Side-chain replacements in a minibinder against a Chitinophaga Knr4/Smi1-like protein

The target is a Knr4/Smi1-like domain-containing protein from Chitinophaga.

Target sequence: MRLKYLLFLEPYMDVLGKYEKLEGISEEEIEDLERAFNVTLPDAYKEYLLFFGKESGQLLTAYYTEIKYLPETRSEAIAALNFDDEKPGPKADINENYFLFGQWQGYVFYFFDCTEKHEDPPVYILRDSGEIILYKPSFSSFIKEDGLNPVIEASK

Starting binder: MSIIAYPKLKYFASSGGLEEEELERILKRLKKKKNPKPQDFAEVLEDLIELLKKVLEDPEGYGIDEEDVEYIRFKLAFITLVYKADKEAYESQ

Here is the predicted structure of the unmutated complex.
Amino acid sequence: MRLKYLLFLEPYMDVLGKYEKLEGISEEEIEDLERAFNVTLPDAYKEYLLFFGKESGQLLTAYYTEIKYLPETRSEAIAALNFDDEKPGPKADINENYFLFGQWQGYVFYFFDCTEKHEDPPVYILRDSGEIILYKPSFSSFIKEDGLNPVIEASK
Amino acid sequence: MSIIAYPKLKYFASSGGLEEEELERILKRLKKKKNPKPQDFAEVLEDLIELLKKVLEDPEGYGIDEEDVEYIRFKLAFITLVYKADKEAYESQ
């Protein structure tokens, strides 16, 4: 398989895999994830999973985006929203159409709005305050700007 | 309280050869926090930056092989970028 949405990564594969290896998951494993989360995943994100989903090397250094973190990401976000639970009323929850694919430090969570199918969708941030922010116009731009560019900068 | 950041930061900060005791001394503050905030990470990142600078000044003294020096240099450069970005965002609030 060749990269399509993330083609800009191809010149940097040696840099991205220099210290930690790059390893994806199979299409069958992606289908298992879609069933487990009851979601249709975006094509650009499936591409990330195919090449980097198991071991992302230096791509997205310090982010929690590898598949081993996915089972906990939504529950961690819900816990963060409800950390200050001295307040009365129902606990905060997260729209079931939001697929949380990663996080930064436990107080910033990244997600796709999967209400409608997108090949390379916008990336939203959910903060532990409950604030939702349109963060990047596409997953591919998120990978380039957050995942790759800091690694290139740090490698020079 | 999320403790995801502590194991990931510990893994990232470690290198082939750097003693776990050195890292534990610095990272212990995050381990004890119930709800760590960006400032708590910034303080830990400052200490990690200082440690990595000292290691690069005398890698042999820390038991660091020449082949791992480049990885430590990458870690220092990356953590420095993260620290500057986090600090600027935090202070602009």

All structures and binding outcomes here were predicted by computer, and none was measured.

1. The first mutant was E70T+A77G, both in the binder's fourth helix. E70 had formed a salt bridge with target K18, and A77 had rested against target A154. After these replacements, the binder was predicted to hold the target far more loosely than the working design (the best so far, here the starting binder). No reliable bound structure emerged. Threonine cannot supply the negative charge and glycine tends to destabilize helices, so either could have been responsible.

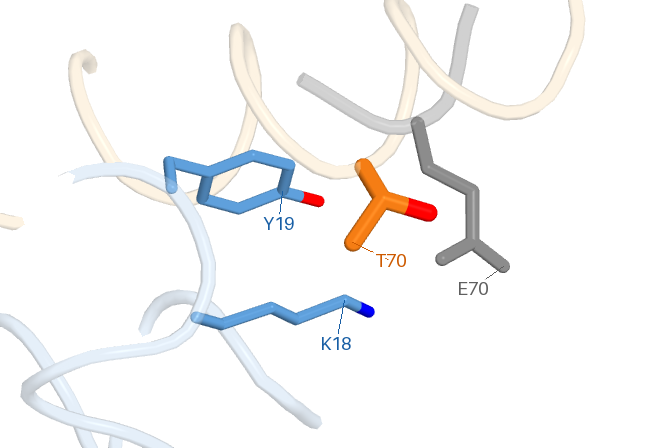
E70T near target K18 and Y19, with the old side chain in gray, the new one in orange and target residues in blue. Each close-up shows one of several predicted models, with close polar atoms joined by dashes; a bond that most other predictions lack is treated as absent in the text.

2. E70R+Y71I changed E70 along with its neighbor Y71, which had lain against target Y19 and hydrogen-bonded to target E20. With this pair in place, predicted binding fell sharply, and the binder could not be placed with confidence. Arginine would put a positive charge by target K18, while isoleucine offers neither a ring nor a hydrogen bond. Both mutants lacking E70 did badly, but each carried a second change.

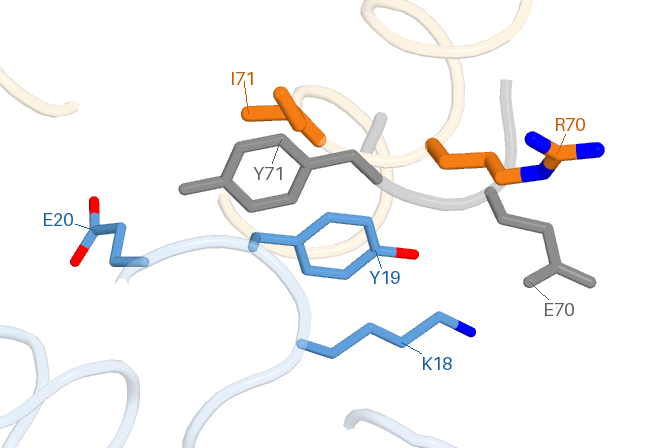
Y71I and E70R beside target K18, Y19 and E20.

3. L45Q+Y71H combined a replacement in the third helix, where L45 had no lasting target contact, with another at Y71, the partner of target Y19 and E20. The pair made predicted binding stronger and became the working design. Q45 just reached target Q105, and H71 kept the contact with Y19. Binder K37 gained a salt bridge to target D128, although positions 71 and 11 both lost their hydrogen bonds to E20. Those bonds were apparently dispensable, but the gain could not be assigned to either replacement.

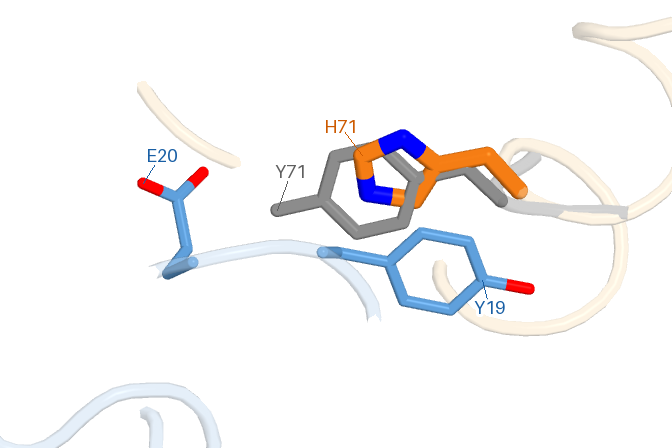
Y71H next to target Y19 and E20.

4. P7I replaced a proline in the first helix that had sat against target Y64. One would expect this mutant to bind much more weakly than the working design. I7 made no consistent target contact. Farther away, binder K37 lost its salt bridge, K34 left target F83, and L81 moved from target P150 to A154. Proline's compact ring probably both fitted the tyrosine and shaped the start of the helix in a way isoleucine could not.

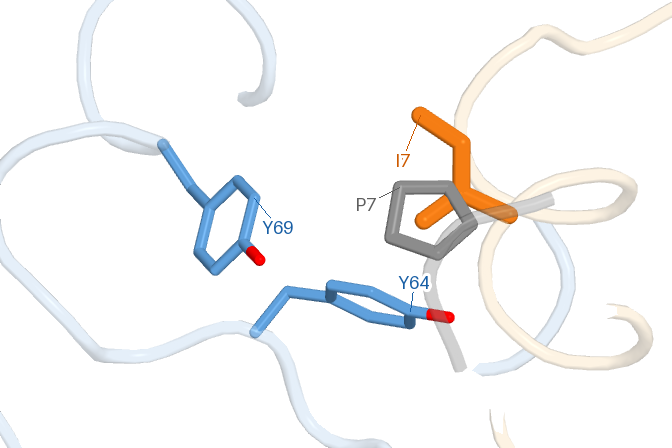
P7I with target Y64 and Y69.

5. F74D changed a fourth-helix residue that had touched target Y19, Q58, V151 and A154. After this replacement, the binder's predicted grip was far looser, and no credible complex was obtained. The phenyl ring had spanned a largely nonpolar patch between target loops and a helix. Aspartate would likely leave that space unfilled and carry a charge that is costly to bury.

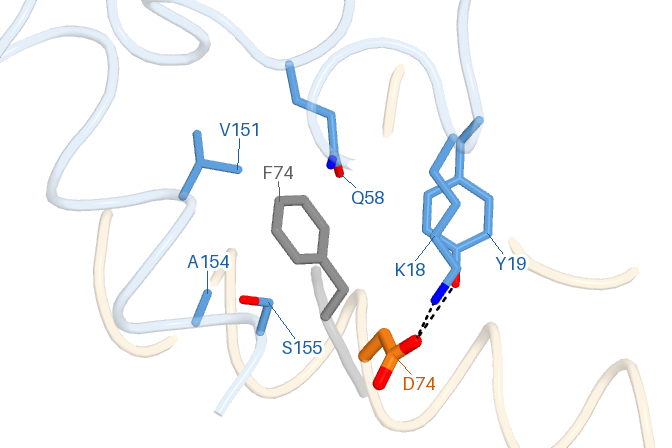
F74D among target K18, Y19, Q58, V151, A154 and S155.

6. In K8I+F41E, the original K8 had contacted target A62 and Y64, with a hydrogen bond from its backbone to Y64. F41, in the third helix, had leaned on target Q105 and Y107. With both replaced, predicted binding dropped steeply, and the binder's position became uncertain. Glutamate is a poor substitute for a ring lying against tyrosine, and branched isoleucine may not fit where lysine's slender chain did. Either might explain the loss.

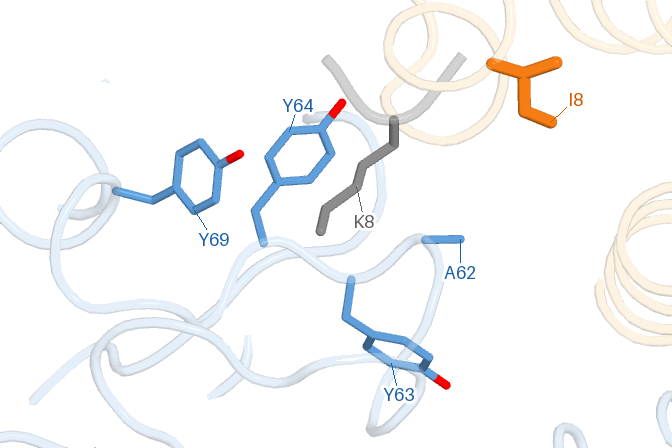
K8I near target A62, Y63, Y64 and Y69, with the mutant laid onto the earlier design's pose.

7. F78M altered a fourth-helix residue nestled among target T61, P150, V151 and A154. It made predicted binding much stronger and was carried forward. M78 touched the same residues, but the binder's N-terminus rearranged: I4 let go of target Y64 and E76, while M1 settled against target K68 and Y69 and formed a backbone-to-backbone hydrogen bond with K68. Flexible methionine may have fitted this nonpolar site better than a rigid ring, though the local contacts alone did not explain the gain.

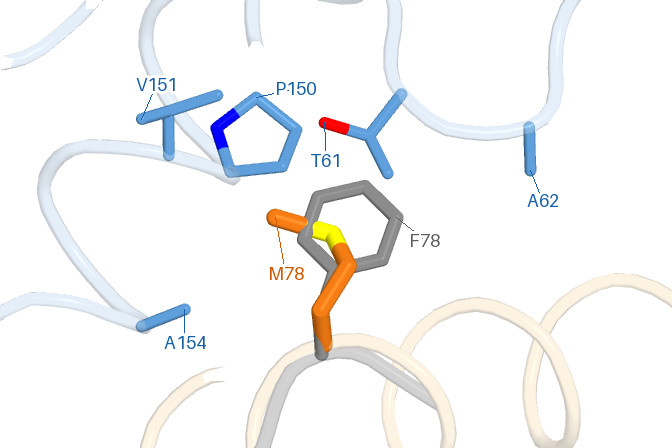
F78M amid target T61, A62, P150, V151 and A154.

8. P7V+H71W changed P7, by then touching target Y64 and Y69, and H71, which lay on target Y19. This mutant would be expected to bind far more weakly than the working design, and it yielded no dependable bound arrangement. Valine may have failed to stand in for proline, as isoleucine had. Tryptophan may also have been too bulky beside Y19, but it was not tested alone.

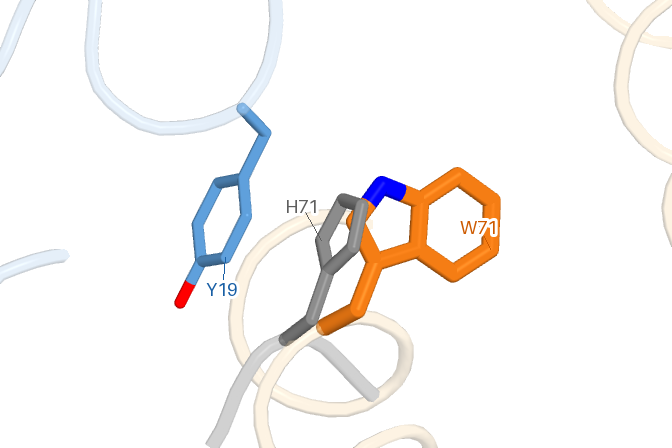
H71W beside target Y19.

9. M1W+N35M involved two binder loop residues. M1 had held target K68 and Y69 and made backbone hydrogen bonds to K68 and E72, while N35 had touched target F83. After these replacements, the modelled hold on the target was much looser. The binder shifted, leaving W1 only grazing target E76, though M35 still met F83. Binder S2 lost its hydrogen bonds to target E72 and E76, and I3 left target Y64. The large indole plausibly dislodged the N-terminus, and new contacts elsewhere did not compensate.

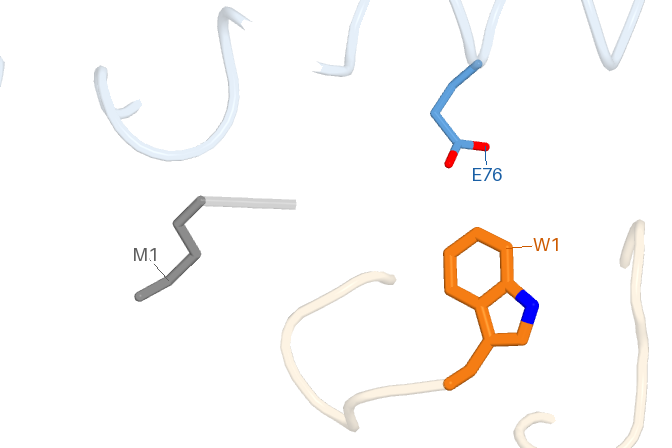
M1W near target E76, with the old binder laid onto the new pose.

10. F41L+D86F changed F41, the partner of target Q105 and Y107, and D86 in the fourth helix, which had hydrogen-bonded to target W104, Q105 and Y107. With these in place, predicted binding fell a long way. The binder moved, and M1 came off target K68 and Y69. L41 kept its partners, but F86 retained only a nonpolar contact with W104. New backbone hydrogen bonds from binder P36 and K37 to Y107 did not rescue it. Losing aspartate's polar network was the likelier cause, although F41L may have contributed.

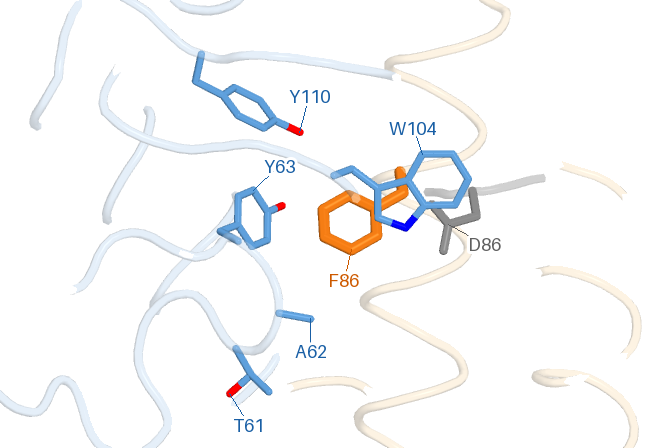
D86F with target T61, A62, Y63, W104 and Y110, with the old binder laid onto the new pose.

11. Q39K changed a third-helix residue that had no regular contact with the target. It made predicted binding essentially no different, and the working design kept Q39. K39 also stayed clear of the target, which probably explains why the added charge was tolerated. At the N-terminus, a backbone hydrogen bond from S2 to target E72 gave way to one from I3 to target E76.

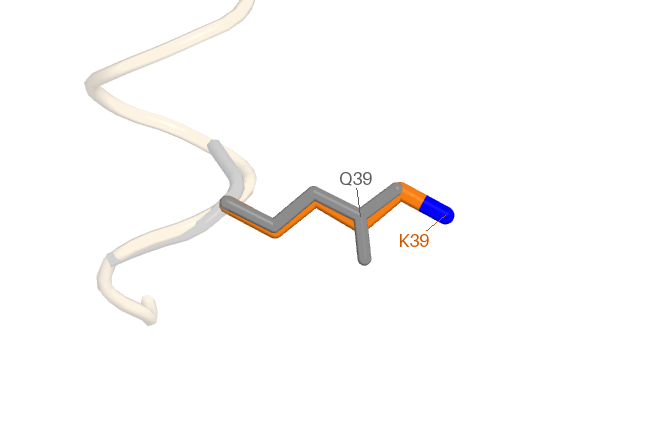
Q39K, with no target residue close enough to be drawn.

12. F12M+K28E replaced F12, which had rested on target T61 and A62 from the first helix, and K28, a second-helix residue without a persistent target contact. One would expect this mutant to bind more tightly, and it became the working design. M12 kept the same partners, and E28 remained off the interface. Binder I3 gained contacts with target Y69 and E76, and Y11 with T61, while K8 left target Y63 and M78 left V151. Methionine may again have eased the fit near T61, but an indirect effect of the charge reversal could not be excluded.

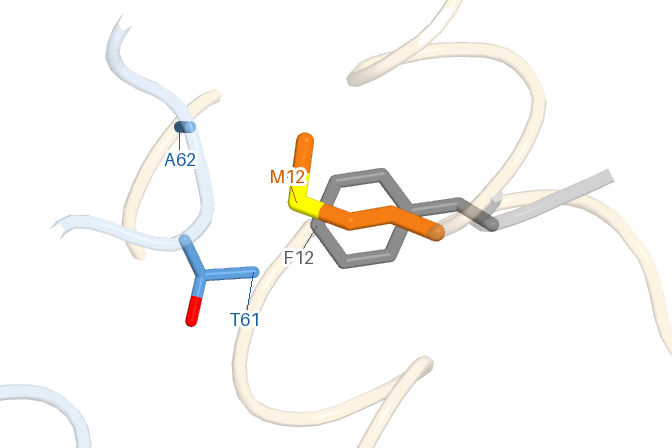
F12M against target T61 and A62.

13. V82T changed a fourth-helix valine that had sat against target W104. After this replacement, the binder was predicted to hold on far more loosely. T82 still touched W104, but the N-terminus rearranged: M1 released target K68 and Y69, and the backbones of I4 and A5 bonded to target Y64. Threonine has nearly valine's shape, so the likely problem was a hydroxyl where a methyl had met the indole. The contacts did not show why the distant terminus moved.

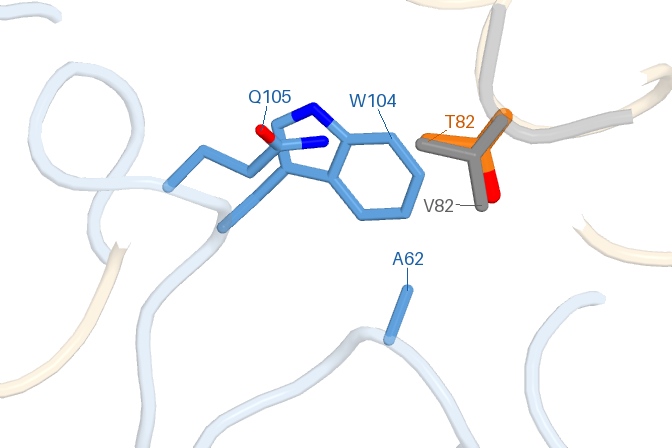
V82T near target A62, W104 and Q105.

14. K37F+F41Y replaced the loop lysine that had paired with target D128 and the phenylalanine that had touched target Q105 and Y107. With both in place, predicted binding fell heavily, and no trustworthy bound structure was found. F37 could not form the salt bridge, and the hydroxyl of Y41 may have crowded its site. The two effects could not be separated.

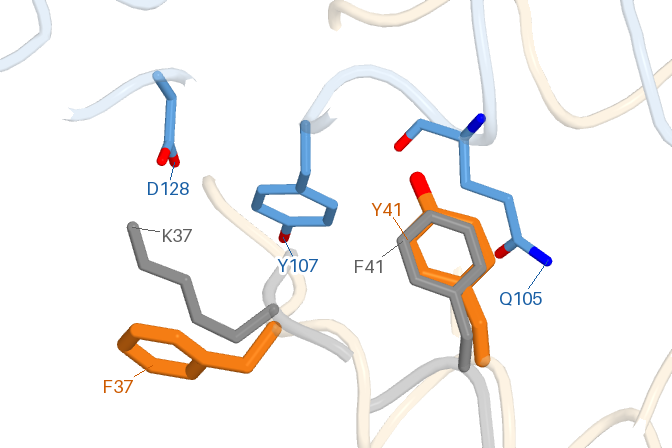
F41Y and K37F with target Q105, Y107 and D128.

15. Y11R+M12I changed adjacent first-helix residues. Y11 had touched target E20 and T61 and hydrogen-bonded to Q58, while M12 had lain on target T61 and A62. The pair made predicted binding much weaker. R11 formed salt bridges with target E20 and E66 but came close to the positive charge of target K68. I12 kept its partners, and M1 lost K68 and Y69. The salt bridges apparently could not offset some mix of charge repulsion, the missing ring and a stiffer, branched residue at position 12.

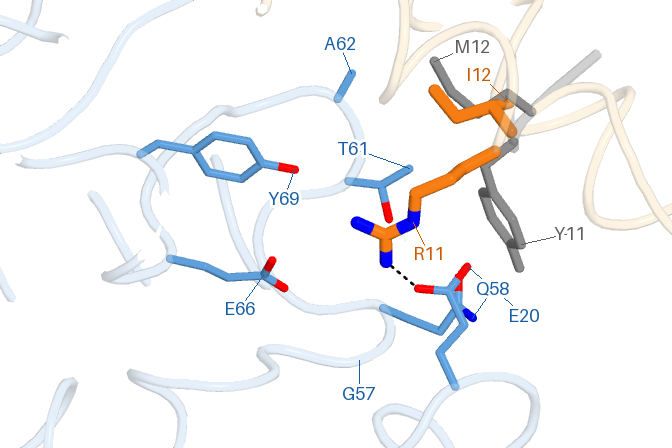
Y11R and M12I near target E20, Q58, T61, A62, E66 and Y69.

The best design overall was mutant 12, which carried F12M+K28E+L45Q+Y71H+F78M. It had a confidently modelled interface and was predicted to bind far better than the starting binder.

Final binder: MSIIAYPKLKYMASSGGLEEEELERILERLKKKKNPKPQDFAEVQEDLIELLKKVLEDPEGYGIDEEDVEHIRFKLAMITLVYKADKEAYESQ

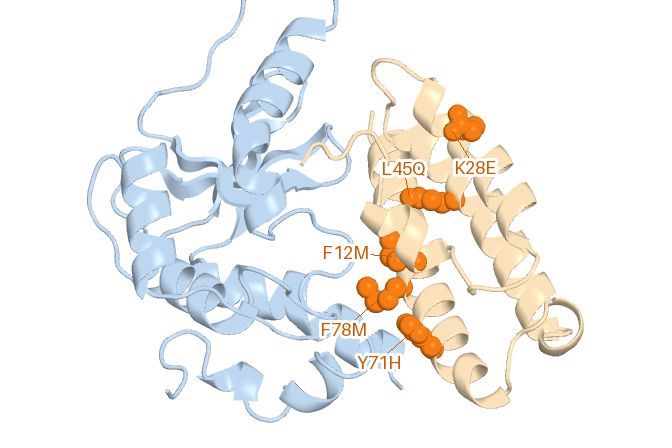
The whole final complex, with the target in pale blue, the binder in pale orange and the side chains that differ from the start as orange spheres.

For this target, the predictions favor nonpolar binder side chains at the central contacts: phenylalanine at 74 against target Y19, V151 and A154, flexible methionine at 78 against T61, P150 and A154, and valine at 82 against W104. They also favor proline at 7 against target Y64 and Y69. Single replacements support each of these choices.

Paired replacements give more tentative support to binder M1 beside target K68 and Y69, Y11 and M12 along the target's Q58–A62 stretch, F41 on target Y107, and H71 on target Y19. The same holds for the polar partners: binder E70 for target K18, K37 for D128, Q45 for Q105, and D86 for W104, Q105 and Y107.

The predictions disfavor a charge at binder position 74, a hydroxyl at 82 and branched substitutes for P7. Extra bulk at 1 or 71 and removal of the paired charges also look risky. New salt bridges did not guarantee better predicted binding, and several weaker mutants lost M1's hold on the target, so the N-terminus is worth checking even after a distant replacement.